# Redesigning a minibinder against an HxlR family regulator

The target was an HxlR family transcriptional regulator from Abiotrophia: MSQIVYYTPDSEIKTECASEALALLLGKKWVPRIIEILSQGPQRFGQLHKELDGASPKMLKQQLALLEANGLIINHKESQANQVSSTYCLTDTGQSLVAIISAMKDWGSQHLQCDHS

The starting binder had 80 residues: SSSSAENERMARLFEMFIEFLEPLIKSLEDWIREQEAKGDKEAREDVRDGKEMLRDWRESLAAAKRFKRLAEELVRKANS

The predicted pose of the binder on its target:
Amino acid sequence: MSQIVYYTPDSEIKTECASEALALLLGKKWVPRIIEILSQGPQRFGQLHKELDGASPKMLKQQLALLEANGLIINHKESQANQVSSTYCLTDTGQSLVAIISAMKDWGSQHLQCDHS
Amino acid sequence: SSSSAENERMARLFEMFIEFLEPLIKSLEDWIREQEAKGDKEAREDVRDGKEMLRDWRESLAAAKRFKRLAEELVRKANS
Repeated sequence: MSQIVYYTPDSEIKTECASEALALLLGKKWVPRIIEILSQGPQRFGQLHKELDGASPKMLKQQLALLEANGLIINHKESQANQVSSTYCLTDTGQSLVAIISAMKDWGSQHLQCDHS
Repeated sequence: SSSSAENERMARLFEMFIEFLEPLIKSLEDWIREQEAKGDKEAREDVRDGKEMLRDWRESLAAAKRFKRLAEELVRKANS
């Protein structure tokens, strides 16, 4: 039996609007948002944490570790005066994800209807 | 801007997003399992937080798969 699922506000994703659901998918905790922030340039952990209201430091560190392990970001560590600092930046692979996220957002805004407008 | 070629392209882009997300989910699952094996109080808190995140990421993966299928179906309907 085939399951042909058309996205609507009321059927499969429990949102009011298809573009709203796509935005939740792409903006939900926090990988796409981290990638967007890093697309603007290298960031230290404190800077990332400040941009991600509500993110616990522990879980943000875990997400960054997962992104690094999967080749999406690089963590440049420096040691000075017995302190270690970390600066994060996108790899080329991570930068390609920025373009994918942007295209998905544009597609959603152009092709999915929303009853809020 | 909605055309068969654009929807084919978007199906491929959703697939690439899925390919980025699946290893991240696998890595998070492995990390949760490691914390479960430790068993101390801090590890139990980490498991709880990690499982909440895993649920969120799995929902994102499922949505991406549905959008890929929607784009593919739009291509098929244009060709029939």

The site was mostly helical. Binder helix 1 ran from target W107, M104 and I100 toward L72 and N70, while helix 2 lay along target L25, K29, Q63 and K58.

All structures and effects described here came from computation, not experiment. Each variant changed the binder and was compared with the running best.

## Variant 1: M10R, D46G, R66A

Binder M10 sat against target A103, M104 and W107, D46 paired with target K58, and R66 had no steady partner. The changes were predicted to weaken binding greatly.

Of those three hydrophobic partners, R10 kept only W107, and both salt bridges to target K58 disappeared. Charge on a nonpolar patch and a helix-loosening glycine were both plausible causes.

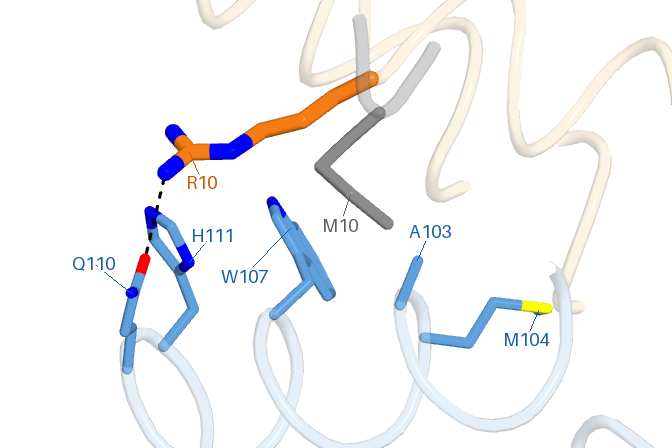
M10R beside target A103, M104 and W107, with the old side chain gray, the new orange and target residues blue. Throughout, dashed lines are the polar contacts of just the one model drawn; the discussion ignores those that don't recur across predictions.

## Variant 2: F17Y, P23G

In helix 1, F17 contacted target M104 and P23 grazed target N70. Predicted binding strengthened, making this the running best.

Y17 hydrogen-bonded to the backbone of target L25 and contacted L25, L97, I100 and M104. The added hydroxyl may have anchored the ring, while removing proline may have relieved helix strain.

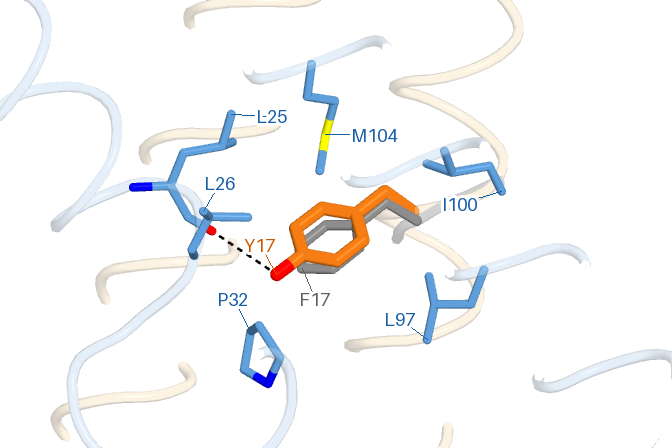
F17Y among target L25, L97, I100 and M104.

## Variant 3: E6M, S60D

Binder E6 rested on target W107, and S60 hydrogen-bonded to the backbone of target L24 and G27. This pair was predicted to weaken binding and was dropped.

M6 added target H111, but D60 met target L25 without those hydrogen bonds. Aspartate cannot donate a hydrogen bond as serine does, which may have mattered in this pose.

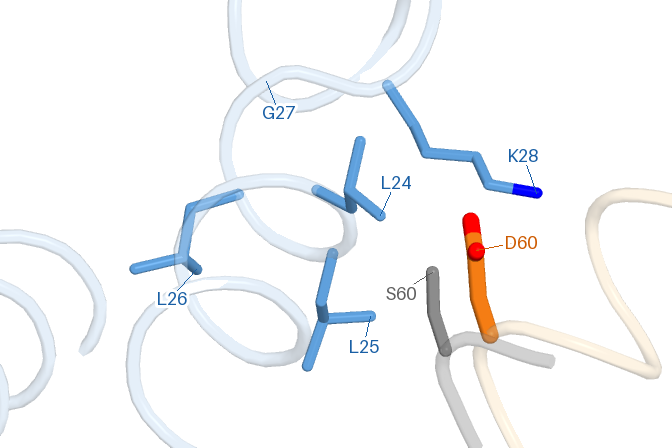
S60D beside target L24, L25 and G27.

## Variant 4: E6M, N7H

Early in helix 1, E6 touched target W107 and N7 hydrogen-bonded to it. Predicted binding hardly changed, so the running best stood.

H7 preserved the hydrogen bond and reached target H111, while M6 left W107. A gain and a loss may have cancelled.

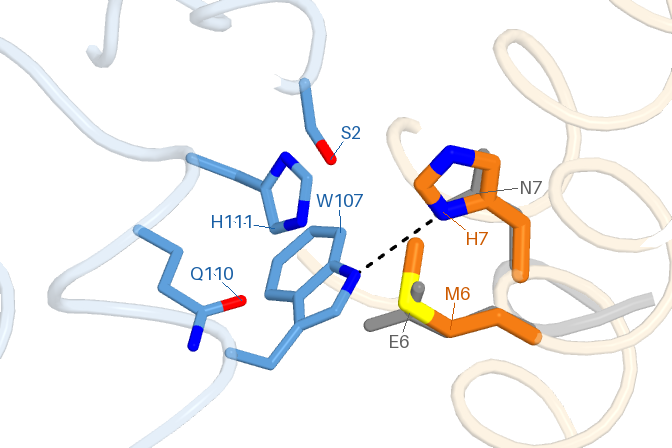
N7H and E6M near target W107 and H111.

## Variant 5: N7H, A64L

Binder N7 hydrogen-bonded to target W107, and A64 in helix 2 scarcely reached target L25. Together the changes were predicted to strengthen binding, and both were kept.

The pose shifted. H7 retained the bond and lay against target W107 and H111, while L64 settled onto target L25. Larger side chains probably filled space better, though neither was tested alone.

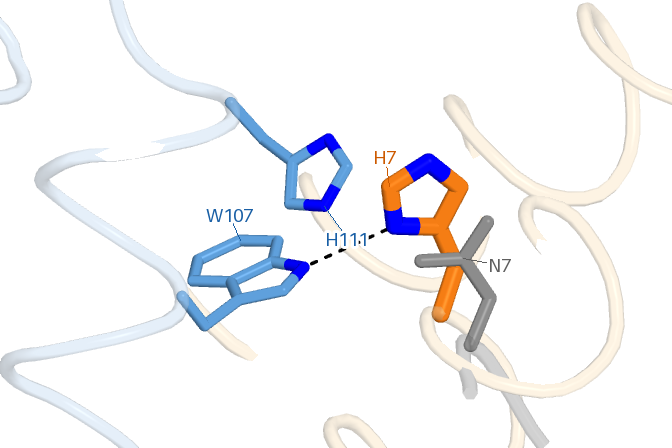
N7H with target W107 and H111.

## Variant 6: S27M, S60T

Binder S27 hydrogen-bonded to target N70, and S60 now only brushed target L25 and K29. Modelled binding weakened, and neither change survived.

T60 made firmer contact, but M27 traded the hydrogen bond for contact with target L66, and binder L24 lost target L67 and N70. Those losses probably outweighed the gains.

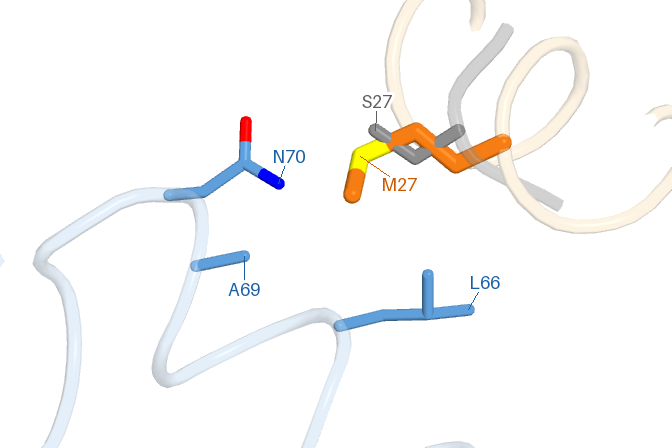
S27M near target L66, A69 and N70.

## Variant 7: E52A, S60D, L70I

Along helix 2, E52 grazed target M59, S60 skimmed target L25 and K29, and L70 contacted target M1 and L112. The trio was predicted to strengthen binding and became the running best.

D60 formed a salt bridge with target K29, I70 kept target L112, and A52 had no steady partner. Unlike in variant 3, serine had no backbone bonds to surrender, so the shifted pose may have suited aspartate. The other changes could also have contributed.

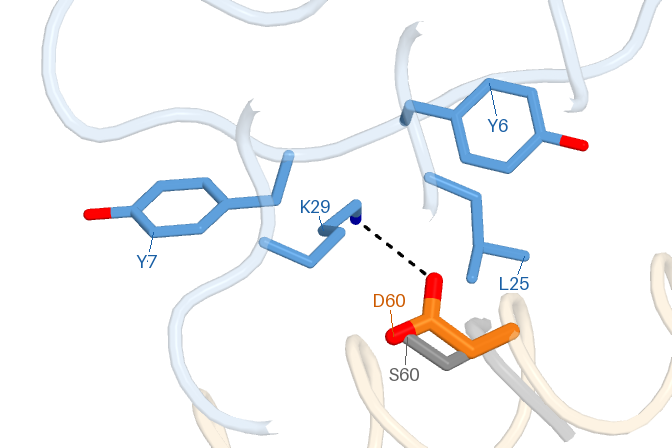
S60D near target L25 and K29.

## Variant 8: L24V, D56Y, R66I

Binder L24 nestled among target V31, L66, L67 and N70, D56 paired with target K29, and R66 brushed target I4. Binding was predicted to weaken, so the set was discarded.

V24 reached only target N70, and neither Y56 nor I66 held a contact. Reduced hydrophobic reach and the missing salt bridge were both likely costs.

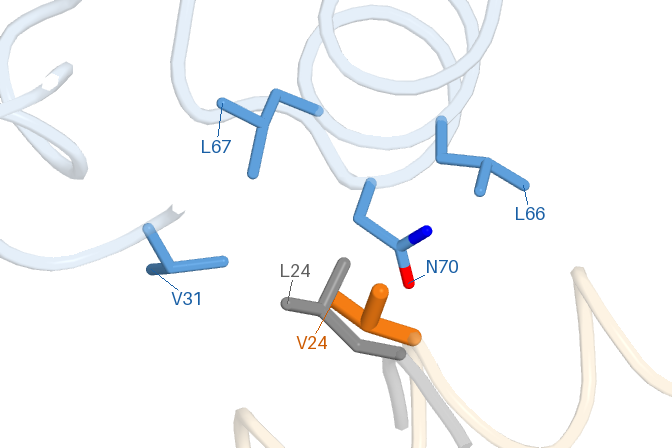
L24V among target V31, L66, L67 and N70.

## Variant 9: F20H, G23S, D60S

Binder F20 occupied a patch of target V31, I35, L67, L72 and L97. G23 grazed target N70, and D60 paired with target K29. Predicted binding stayed level, and nothing was adopted.

H20 kept only target L72 and L97, and S60 lost the salt bridge. A new hydrogen bond from S23 to target N70 may have compensated.

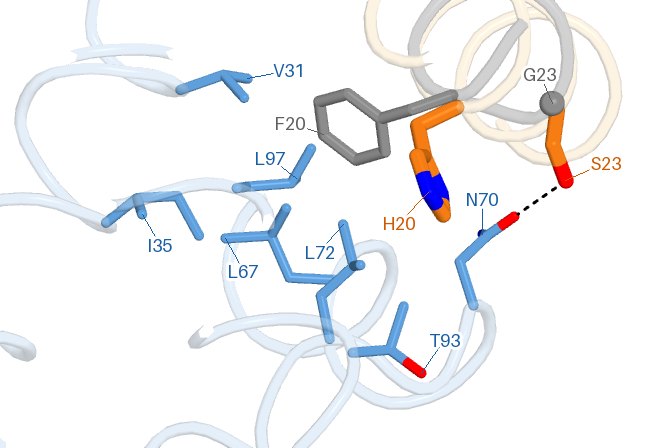
F20H and G23S near target N70, L72 and L97.

## Variant 10: F20E, L64V

Binder F20 covered that same hydrophobic patch, and L64 leaned on target L25. The prediction was much weaker binding, leaving the running best in place.

Both replacements made only glancing contact. Putting a carboxylate among nonpolar residues was probably costly, although the shorter valine may have shared the blame.

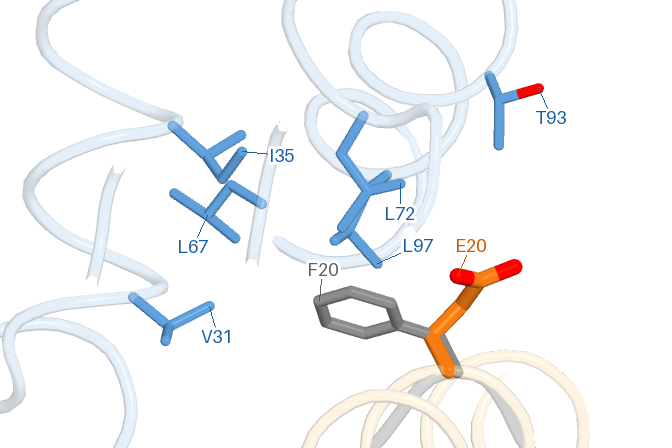
F20E near target L72, T93 and L97.

## Variant 11: E59W, L64F, F67L

In helix 2, E59 skimmed target V5 and Y7, L64 met target L25, and F67 contacted target A18, A21, L22 and L112. Computed binding was about the same, so none was retained.

W59 engaged target Y7 and F64 added target L26 and M104, while binder L67 touched just target I4 and L22. Packing seemed redistributed rather than improved.

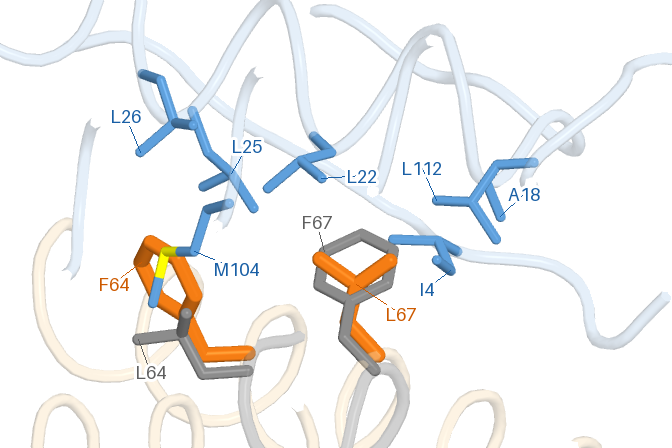
F67L and L64F near target I4, L22, L25 and M104.

## Variant 12: M10Q, A71G

Binder M10 spanned target A103, M104 and W107, and A71 also touched that tryptophan. These changes were predicted to weaken binding sharply and were rejected.

The pose moved. Q10 kept only target W107, which binder E6, H7 and G71 all lost. As in variant 1, a polar residue at position 10 looked unsuitable, though a new glycine again complicated the reading.

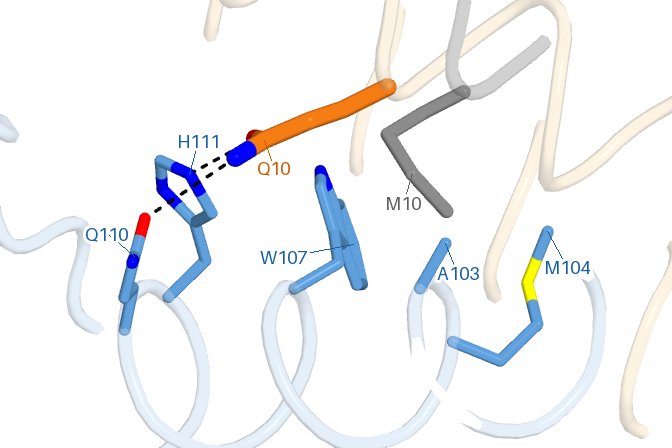
M10Q beside target A103, M104 and W107.

## Variant 13: Y17M, R66L, F67W

Binder Y17 now contacted target I100, I101 and M104, R66 grazed target I4, and F67 lay against target A18, A21, L22 and L112. Predicted binding fell steeply, and the running best held.

M17 lost target I100, binder L66 had no steady partner, and W67 exchanged target A18 and L112 for L25. Binder F20 also lost contacts and D56 its salt bridge, suggesting that reshaping the aromatic positions disturbed the wider fit.

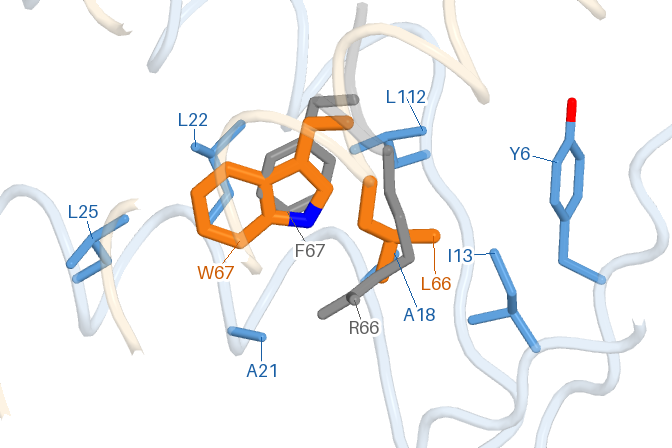
F67W and R66L near target A21, L22 and L25.

## Variant 14: F20L, D56E, L64F

Binder F20 filled its hydrophobic patch, D56 paired with target K29, and L64 touched target L25. No appreciable change in binding was predicted, and the set was left behind.

L20 kept only target L72 and L97, E56 preserved the salt bridge, and F64 added target L26 and M104. The extra packing may have offset the smaller leucine.

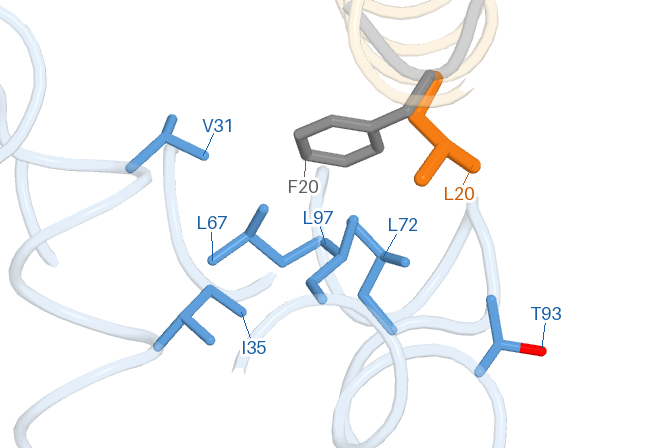
F20L among target V31, I35, L72 and L97.

## Variant 15: R9Q, L64I

Binder R9 scarcely reached target A103, while L64 rested on target L25. Expected binding was essentially unchanged, so neither was taken forward.

Q9 had no steady partner and I64 kept target L25, consistent with a peripheral change plus a conservative one.

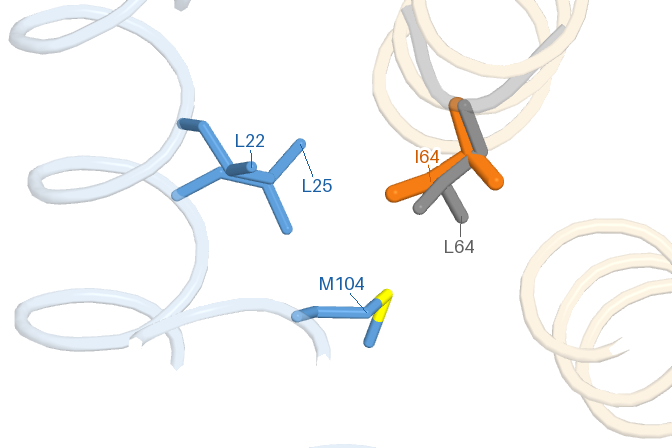
L64I beside target L22, L25 and M104.

## Variant 16: H7M, L24M, D46H

Binder H7 engaged target W107 and H111, L24 sat among target V31, L66, L67 and N70, and D46 paired with target K58. Binding was predicted to weaken severely, and the changes were dropped.

The binder could not be placed reliably, so new contacts could not explain the result.

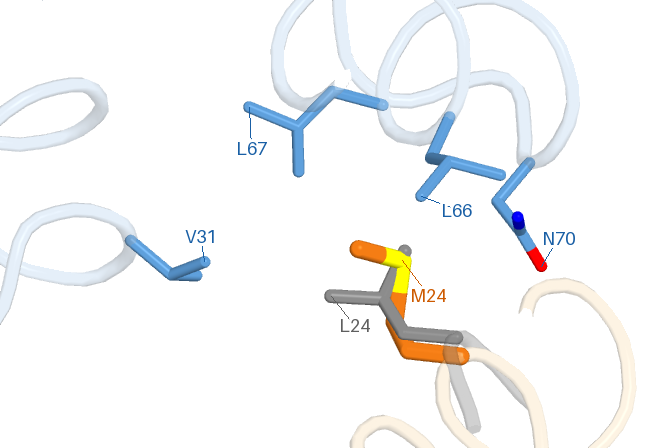
L24M, overlaid on the earlier design's pose, near target V31, L66, L67 and N70.

## Variant 17: E45R, M53R, A63S

On helix 2, E45 brushed target K58, M53 contacted target Q62 and Q63, and A63 touched target Y6. This combination was predicted to weaken binding greatly and was not kept.

Its modelled placement was too uncertain to read contacts from. Repulsion between the arginines and target lysines was one possibility.

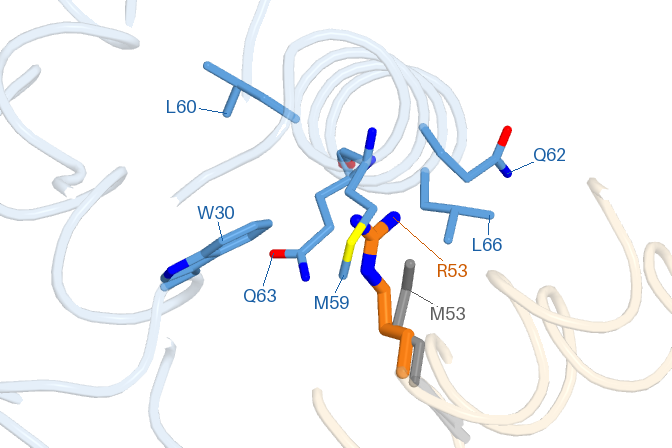
M53R, overlaid on the earlier design's pose, near target M59, Q62 and Q63.

## The final design and what the predictions favored

Variant 7 was the overall best, predicted to bind far more strongly than the start. It carried N7H, F17Y, P23G, E52A, S60D, A64L and L70I.

Final sequence: SSSSAEHERMARLFEMYIEFLEGLIKSLEDWIREQEAKGDKEAREDVRDGKAMLRDWREDLAALKRFKRIAEELVRKANS

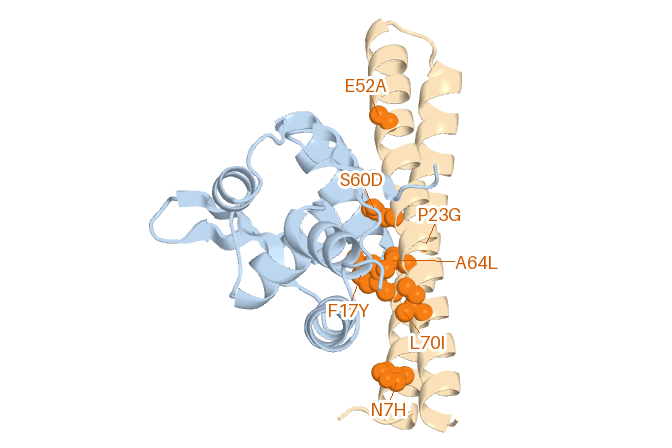
The final complex, with the target pale blue, the binder pale orange and side chains differing from the start as orange spheres.

Because changes always came in groups, preferences at single positions remained inferences. The predictions favored a largely hydrophobic face on helix 1: methionine at 10 against target A103, M104 and W107, tyrosine at 17 against target I100 and M104, an uncharged residue such as phenylalanine at 20, and leucine at 24 reaching target V31 and L67. On helix 2, leucine, isoleucine or phenylalanine at 64 suited target L25, and phenylalanine or leucine at 67 suited target L22.

Around this core, they favored hydrogen-bonding side chains at binder 7 and 27, for target W107 and N70, and acidic ones facing the lysines: binder 46 for target K58, and 56 and, less clearly, 60 for target K29.

The predictions argued against polar residues at binder 10, negative charge at 20, shortening 24, combining methionine at 17 with tryptophan at 67, and adding arginines at 45 and 53. Extra contacts did not reliably help when existing ones were given up in exchange.